# Antibody Fv variants against a ComN-like post-transcriptional regulator

The binder, an antibody Fv, covered a largely helical surface of the ComN-like post-transcriptional regulator from Vagococcus. The site combined a stretch near the N-terminus, bearing methionine, tryptophan and leucine side chains, with a lysine-containing segment from further along the chain. All structures and binding effects were predicted by computation, so experiments might show otherwise.

Target sequence: MSKKISMTTNWLLKGTIKEQVKSLLKSGYTEVTEKDMLDYLVNFRWKRKQPETIQKMKEDIKKITANDYFDYQQLKAVTKVGFDDLDHLL

Starting binder: VH: EVTLKESGPALVKPTQTLTLTCTFSGFSFDTDEIQVGWIRQPPGKALEWLANIGSDDEKEYNPSLKNRLTISKDTSKNQVVLTMTNMDPVDTATYYCARTYSVTIDVWGQGTMVTVSS VL: DIQMTQSPSSLSASVGDRVTITCLASEDLDGYLAWYQQKPGKAPKLLIYAADKLESGVPSRFSGSGSGTDYTLTISSLQPEDFATYYCQQSGKVPWTFGGGTKVEIK

Predicted starting complex, target first:
Amino acid sequence: MSKKISMTTNWLLKGTIKEQVKSLLKSGYTEVTEKDMLDYLVNFRWKRKQPETIQKMKEDIKKITANDYFDYQQLKAVTKVGFDDLDHLL
Amino acid sequence: EVTLKESGPALVKPTQTLTLTCTFSGFSFDTDEIQVGWIRQPPGKALEWLANIGSDDEKEYNPSLKNRLTISKDTSKNQVVLTMTNMDPVDTATYYCARTYSVTIDVWGQGTMVTVSS
Amino acid sequence: DIQMTQSPSSLSASVGDRVTITCLASEDLDGYLAWYQQKPGKAPKLLIYAADKLESGVPSRFSGSGSGTDYTLTISSLQPEDFATYYCQQSGKVPWTFGGGTKVEIK
Repeated sequence: MSKKISMTTNWLLKGTIKEQVKSLLKSGYTEVTEKDMLDYLVNFRWKRKQPETIQKMKEDIKKITANDYFDYQQLKAVTKVGFDDLDHLL
Repeated sequence: EVTLKESGPALVKPTQTLTLTCTFSGFSFDTDEIQVGWIRQPPGKALEWLANIGSDDEKEYNPSLKNRLTISKDTSKNQVVLTMTNMDPVDTATYYCARTYSVTIDVWGQGTMVTVSS
Repeated sequence: DIQMTQSPSSLSASVGDRVTITCLASEDLDGYLAWYQQKPGKAPKLLIYAADKLESGVPSRFSGSGSGTDYTLTISSLQPEDFATYYCQQSGKVPWTFGGGTKVEIK
């Protein structure tokens, strides 16, 4: 679990994350959990710029495509360094 | 049938540490939506949220008071405990224990009045 | 912190009147707002959650509306037992904050 999102924010996003995980699984991506999605958001997608409001966070989560998540997983797998270093490669 | 009851001292001297216990019944920390927390109300003034604790022992504090607050729970006794250090007369208030479902405070205890005075 | 401005701070109305209380937030709450009733010497009681959802056991004369930063509690026909102070409370951002209250007096 990421330490960059408050317990309140985590609860407010829980439903939206759950629905987006279902969407990714329906598209054939079989190894994503709600925890995986939260880790992706905090440690990669929002690392440099987090949306300012809960509504903007929800809107951004809904825009995540299977390709977005798949590309993240591929980049994570081919680097030997942590996600902090991925910013330098992108 | 959900109840929460606050207990602790009615009078505390300045600089002392306040310890309040909430004993609850009619529910347990059996889902991740359930939280128990504390809110205070100075006489004649607005309510102030203090802290919440969840089922996995996650904790969330009002940042303005974070250095003075500790929240914990003992699920075997159905209790939640708040500790507040370095009490001052401005901390005189009624302290409420309350249940939160998701992000909604849905059941309140009766409250306990704490006076901070020499 | 999200500041919650309630208005009016107090009002007097007659039994049967329609009463409207407003709550203005300094930031968008996305509907994460609740309304509470507090009678003298008693704990607050939840009336409305998620801006417009009526809590179980609360009379249907109470309703909530609003979105974004502007929210309203309405009592469609004021009853003698509605003498109380009403508070809005946001849970869209930590710390959770309350409005200053609206004292409703019945004439």

Heavy- and light-chain residues carry the prefixes H: and L:, and target residues carry none. Numbering is sequential along each chain and follows no antibody scheme. Each mutant was made from, and compared with, the parent sequence, meaning the best design up to that point.

## L: serine 91 to proline

L:Ser91, in CDR-L3, lay at the edge of contact with Thr8 and Leu12. With proline in its place, the predicted affinity for the target fell. The mutant could not be placed reliably on the target. Proline restricts the backbone and lacks a hydroxyl, and either change may have unsettled the loop.

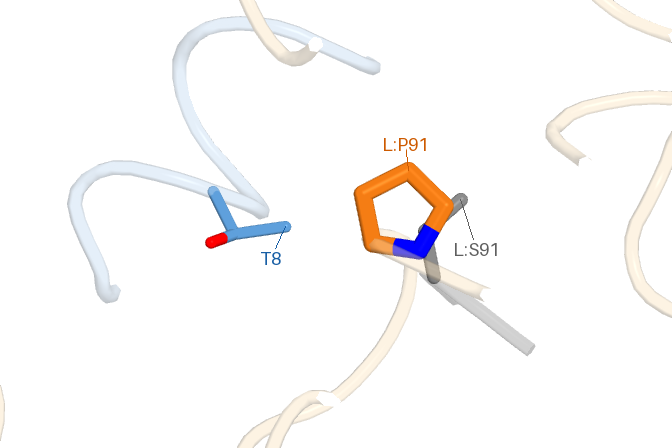
L: serine 91 to proline beside Thr8, with the old side chain in gray, the new one in orange and the target in blue. Dashes in these pictures mark polar contacts in a single prediction; some don't hold up in repeat predictions, and the text doesn't count them.

## L: serine 91 to threonine

The same serine, which grazed Thr8 and Leu12, was swapped for threonine. Set against the parent sequence, this mutant was inferior in predicted binding. Its bound position was uncertain. Threonine keeps the hydroxyl but adds a methyl branch, so space may have been limited.

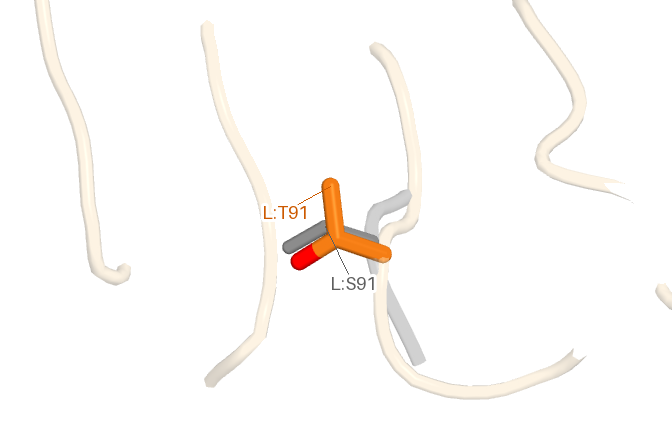
L: serine 91 to threonine, with no target residue near enough to be drawn.

## L: serine 91 to glutamate

Glutamate was also tried in place of the serine bordering Thr8 and Leu12. Introducing it lowered the computed affinity, and no dependable complex emerged. Together with proline and threonine, this suggested that the position suited a small, neutral, unbranched residue, and serine was retained.

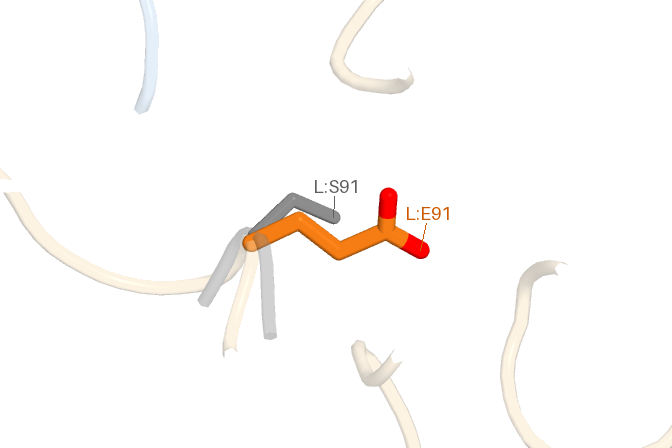
L: serine 91 to glutamate, with no target residue within drawing range.

## L: tyrosine 32 to leucine

L:Tyr32, in CDR-L1, rested against Leu12 and hydrogen-bonded to Lys58. With leucine there, the modelled affinity dropped. No clear binding arrangement was found. Leucine is hydrophobic but has neither a flat ring nor a hydroxyl, so it probably could not serve both partners.

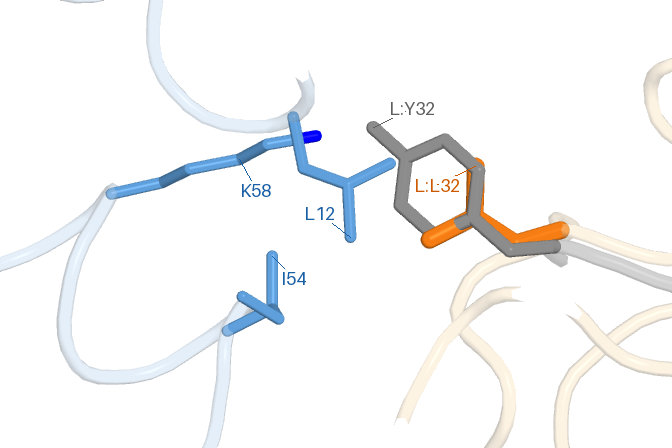
L: tyrosine 32 to leucine, shown with Leu12, Ile54 and Lys58.

## H: lysine 59 to tryptophan

H:Lys59, a CDR-H2 residue in marginal contact with Met7, was swapped for tryptophan. The mutant's predicted binding was inferior to that of the parent sequence. Its placement was unreliable, so contacts could not explain the loss.

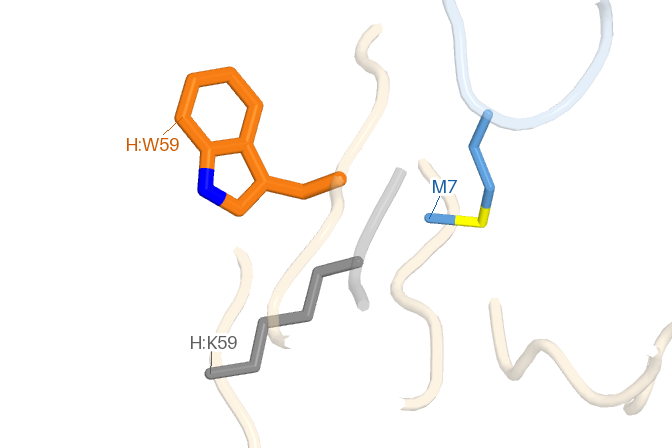
H: lysine 59 to tryptophan, shown with Met7.

## H: serine 102 to arginine

H:Ser102, in CDR-H3, made no consistent contact with the target. Introducing arginine raised the predicted affinity, and the swap was carried forward. H:Arg102 lay against Trp11. Its length probably bridged a gap that serine could not, and its flat, positively charged guanidinium group is well suited to an aromatic ring.

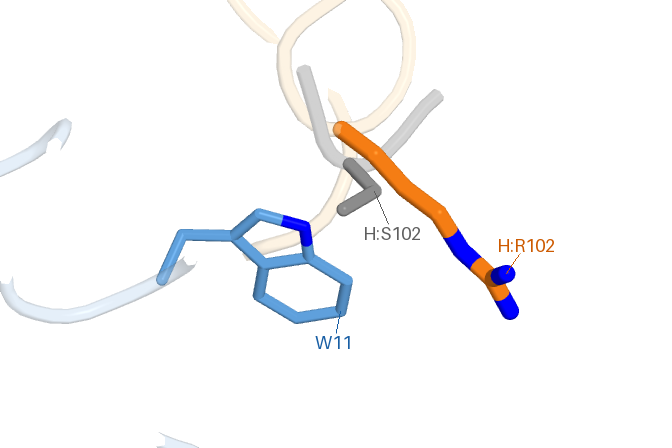
H: serine 102 to arginine, shown with Trp11.

## H: glutamine 35 to tryptophan

H:Gln35, in CDR-H1, contacted only Met7. With tryptophan at this position, the predicted affinity rose sharply, and the mutant became the parent sequence.

H:Trp35 spanned Met7, Thr8 and Trp11, and its broad indole ring probably covered this largely nonpolar helix face more fully than glutamine had. Elsewhere, L:Lys93 gained a hydrogen bond to the Glu52 backbone and L:Val94 met Ser6. H:Glu60 lost its hydrogen bond to Ser6, and L:Trp96 lost its packing against Thr8.

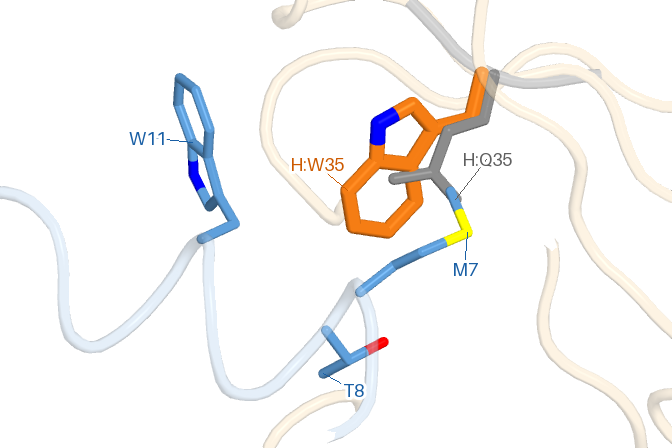
H: glutamine 35 to tryptophan, shown with Met7, Thr8 and Trp11.

## L: glutamate 27 to leucine

L:Glu27, in CDR-L1, only brushed the target loop residues Glu52 and Thr53. The leucine mutant was superior to the parent sequence in computed binding, and the swap was kept. L:Leu27 settled against Thr53. The gain may have come from this nonpolar contact, from removing a negative charge near Glu52, or from both.

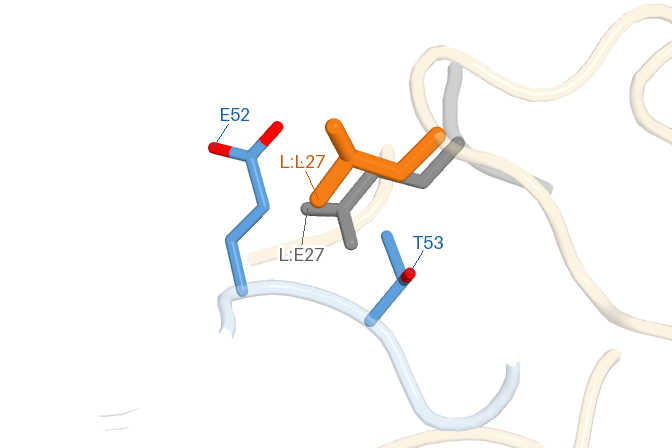
L: glutamate 27 to leucine, shown with Glu52 and Thr53.

## H: glutamate 60 to asparagine

H:Glu60, in CDR-H2, hydrogen-bonded to the backbone of Met7 and Thr8 and to the Thr8 side chain, while also resting on Met7. Introducing asparagine greatly lowered the predicted affinity. The complex was no longer well defined. A carboxylate suits the exposed backbone amides at the start of a helix, and the shorter, neutral asparagine probably could not sustain that network.

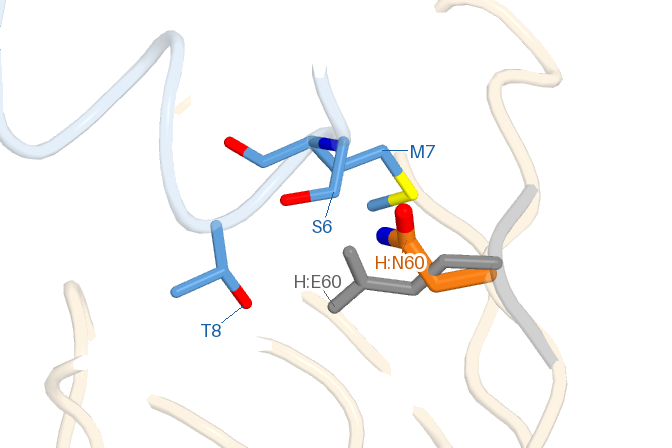
H: glutamate 60 to asparagine, laid onto the pose of the parent sequence and shown with Ser6, Met7 and Thr8.

## H: glutamate 58 to tyrosine

H:Glu58, also in CDR-H2, leaned on Met7. With tyrosine there, the modelled affinity stayed about where it was, and the swap was not adopted. H:Tyr58 contacted Met7 and Asn10 and hydrogen-bonded to the Ile5 backbone. New packing also appeared between H:Asn52 and Met7 and between H:Glu60 and Thr8. These added contacts did not explain the neutral result.

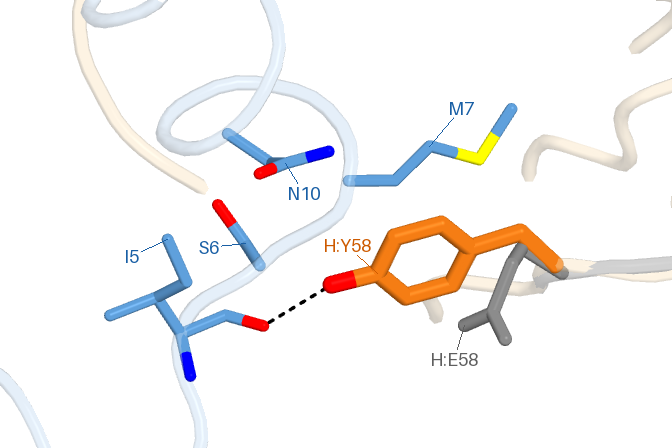
H: glutamate 58 to tyrosine, shown with Ile5, Ser6, Met7 and Asn10.

## H: tryptophan 35 to glutamine

H:Trp35, which covered Met7, Thr8 and Trp11, was returned to glutamine. Compared with the parent sequence, the mutant was far inferior in predicted binding. Glutamine reached only Met7. H:Glu60 regained its hydrogen bond to Ser6, and both it and L:Trp96 pressed against Thr8, but these contacts apparently could not replace the indole.

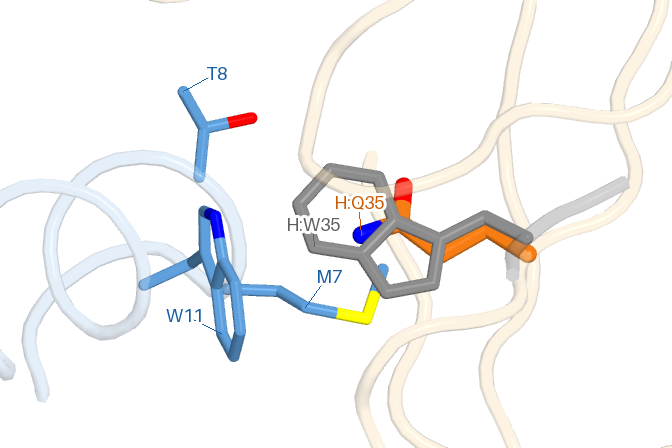
H: tryptophan 35 to glutamine, shown with Met7, Thr8 and Trp11.

## H: isoleucine 53 to valine

H:Ile53, in CDR-H2, made only glancing contact with Met7. Introducing valine left the computed affinity essentially unchanged, and isoleucine was retained. Valine touched Met7 just as lightly, suggesting that the extra carbon of isoleucine contributed little.

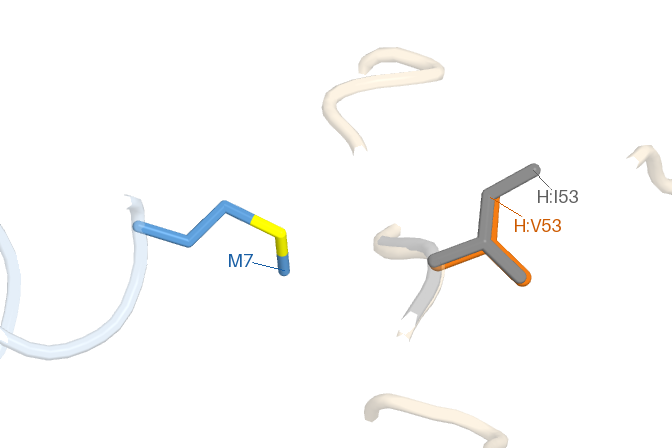
H: isoleucine 53 to valine, shown with Met7.

## L: glycine 92 to arginine

L:Gly92, in CDR-L3, skimmed Thr8, Leu12 and Ile54. With arginine in its place, the predicted affinity fell steeply. No trustworthy bound structure was obtained. The glycine sat where the two target segments met, so arginine may have lacked room, or the loop may have needed glycine's backbone freedom.

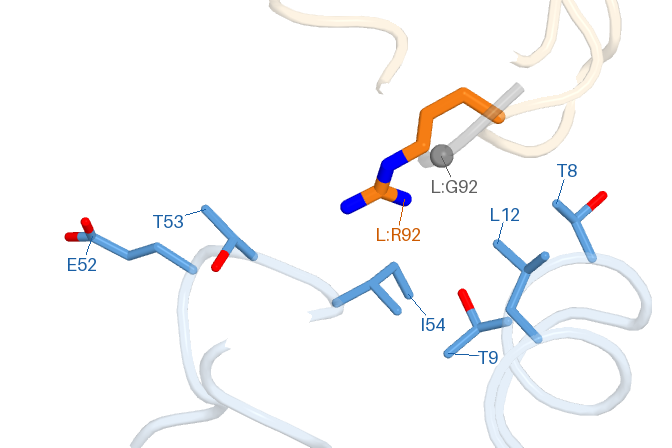
L: glycine 92 to arginine, shown with Thr8, Thr9, Leu12, Glu52, Thr53 and Ile54.

## L: aspartate 28 to glutamine

L:Asp28, a CDR-L1 residue lying against Gln55, was swapped for glutamine. Modelled binding was inferior to that of the parent sequence. L:Gln28 only grazed Thr53 and Gln55, and L:Lys93 lost its hydrogen bond to the Glu52 backbone, although L:Leu27 gained contact with Glu52. The longer, neutral side chain may have shifted how the light-chain loops met the target.

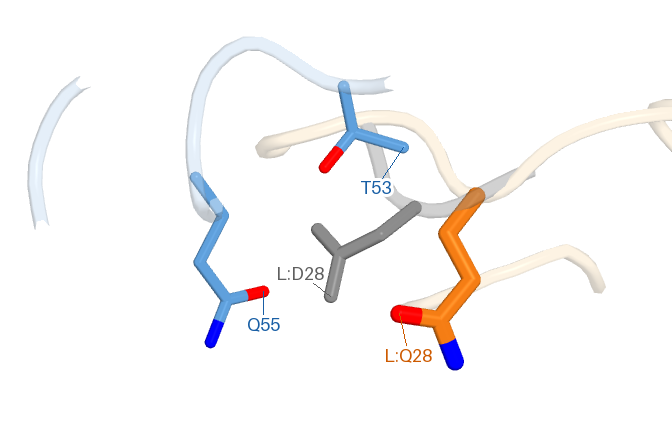
L: aspartate 28 to glutamine, shown with Thr53 and Gln55.

## H: tryptophan 35 to histidine

H:Trp35, in contact with Met7, Thr8 and Trp11, was swapped for histidine. Introducing this residue sharply lowered the predicted affinity. Like glutamine, histidine reached only Met7, while H:Glu60 again bonded to Ser6 and joined L:Trp96 in packing against Thr8. A small, polar aromatic ring thus seemed insufficient to cover the patch.

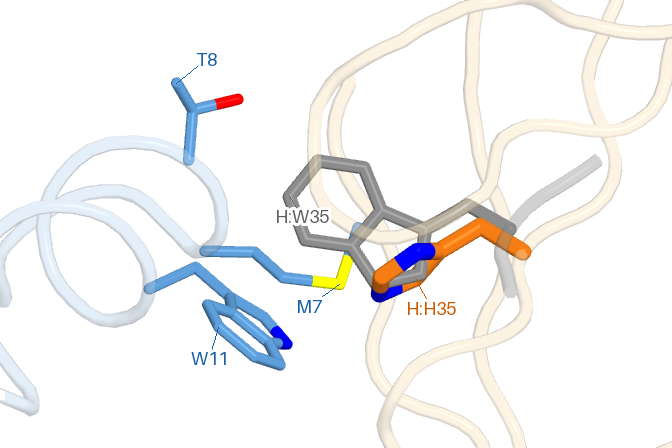
H: tryptophan 35 to histidine, shown with Met7, Thr8 and Trp11.

## The resulting design and the target's preferences

The best design combined H: serine 102 to arginine, H: glutamine 35 to tryptophan and L: glutamate 27 to leucine. Its predicted binding was far better than that of the starting binder, and its interface was modelled with confidence.

Final binder: VH: EVTLKESGPALVKPTQTLTLTCTFSGFSFDTDEIWVGWIRQPPGKALEWLANIGSDDEKEYNPSLKNRLTISKDTSKNQVVLTMTNMDPVDTATYYCARTYRVTIDVWGQGTMVTVSS VL: DIQMTQSPSSLSASVGDRVTITCLASLDLDGYLAWYQQKPGKAPKLLIYAADKLESGVPSRFSGSGSGTDYTLTISSLQPEDFATYYCQQSGKVPWTFGGGTKVEIK

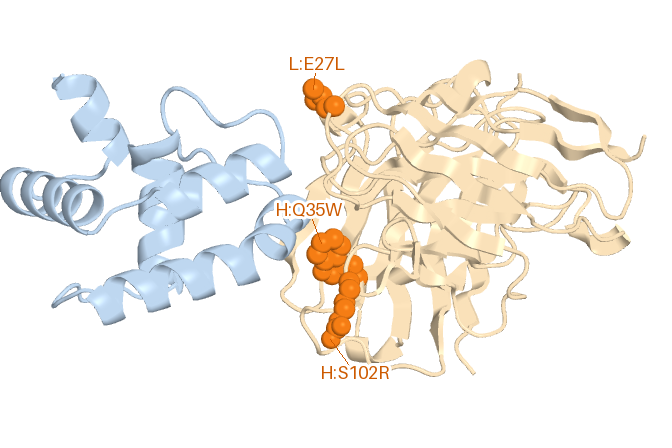
The whole final complex, with the target in pale blue, the binder in pale orange and the side chains that differ from the start as orange spheres.

The predictions favored broad coverage of the helix face formed by Met7, Thr8 and Trp11, above all by tryptophan at H:35, with a long arginine at H:102 also reaching Trp11. They favored glutamate at H:60 to hydrogen-bond to the start of that helix, and tyrosine at L:32 to link Leu12 with Lys58. At the second target segment, leucine was preferred at L:27 beside Thr53, and aspartate at L:28 beside Gln55. Salt bridges from H:Asp32 to Lys14 and from L:Asp30 to Lys58 were present in both the starting and final models, but were not tested by swaps.

The predictions disfavored smaller polar residues at H:35, a shorter neutral one at H:60, leucine at L:32 and tryptophan at H:59. They also disfavored every replacement tried for the small L:Ser91 and L:Gly92. Light contact therefore did not mean that a position was free to change, and added contacts, as at H:58, did not ensure stronger predicted binding.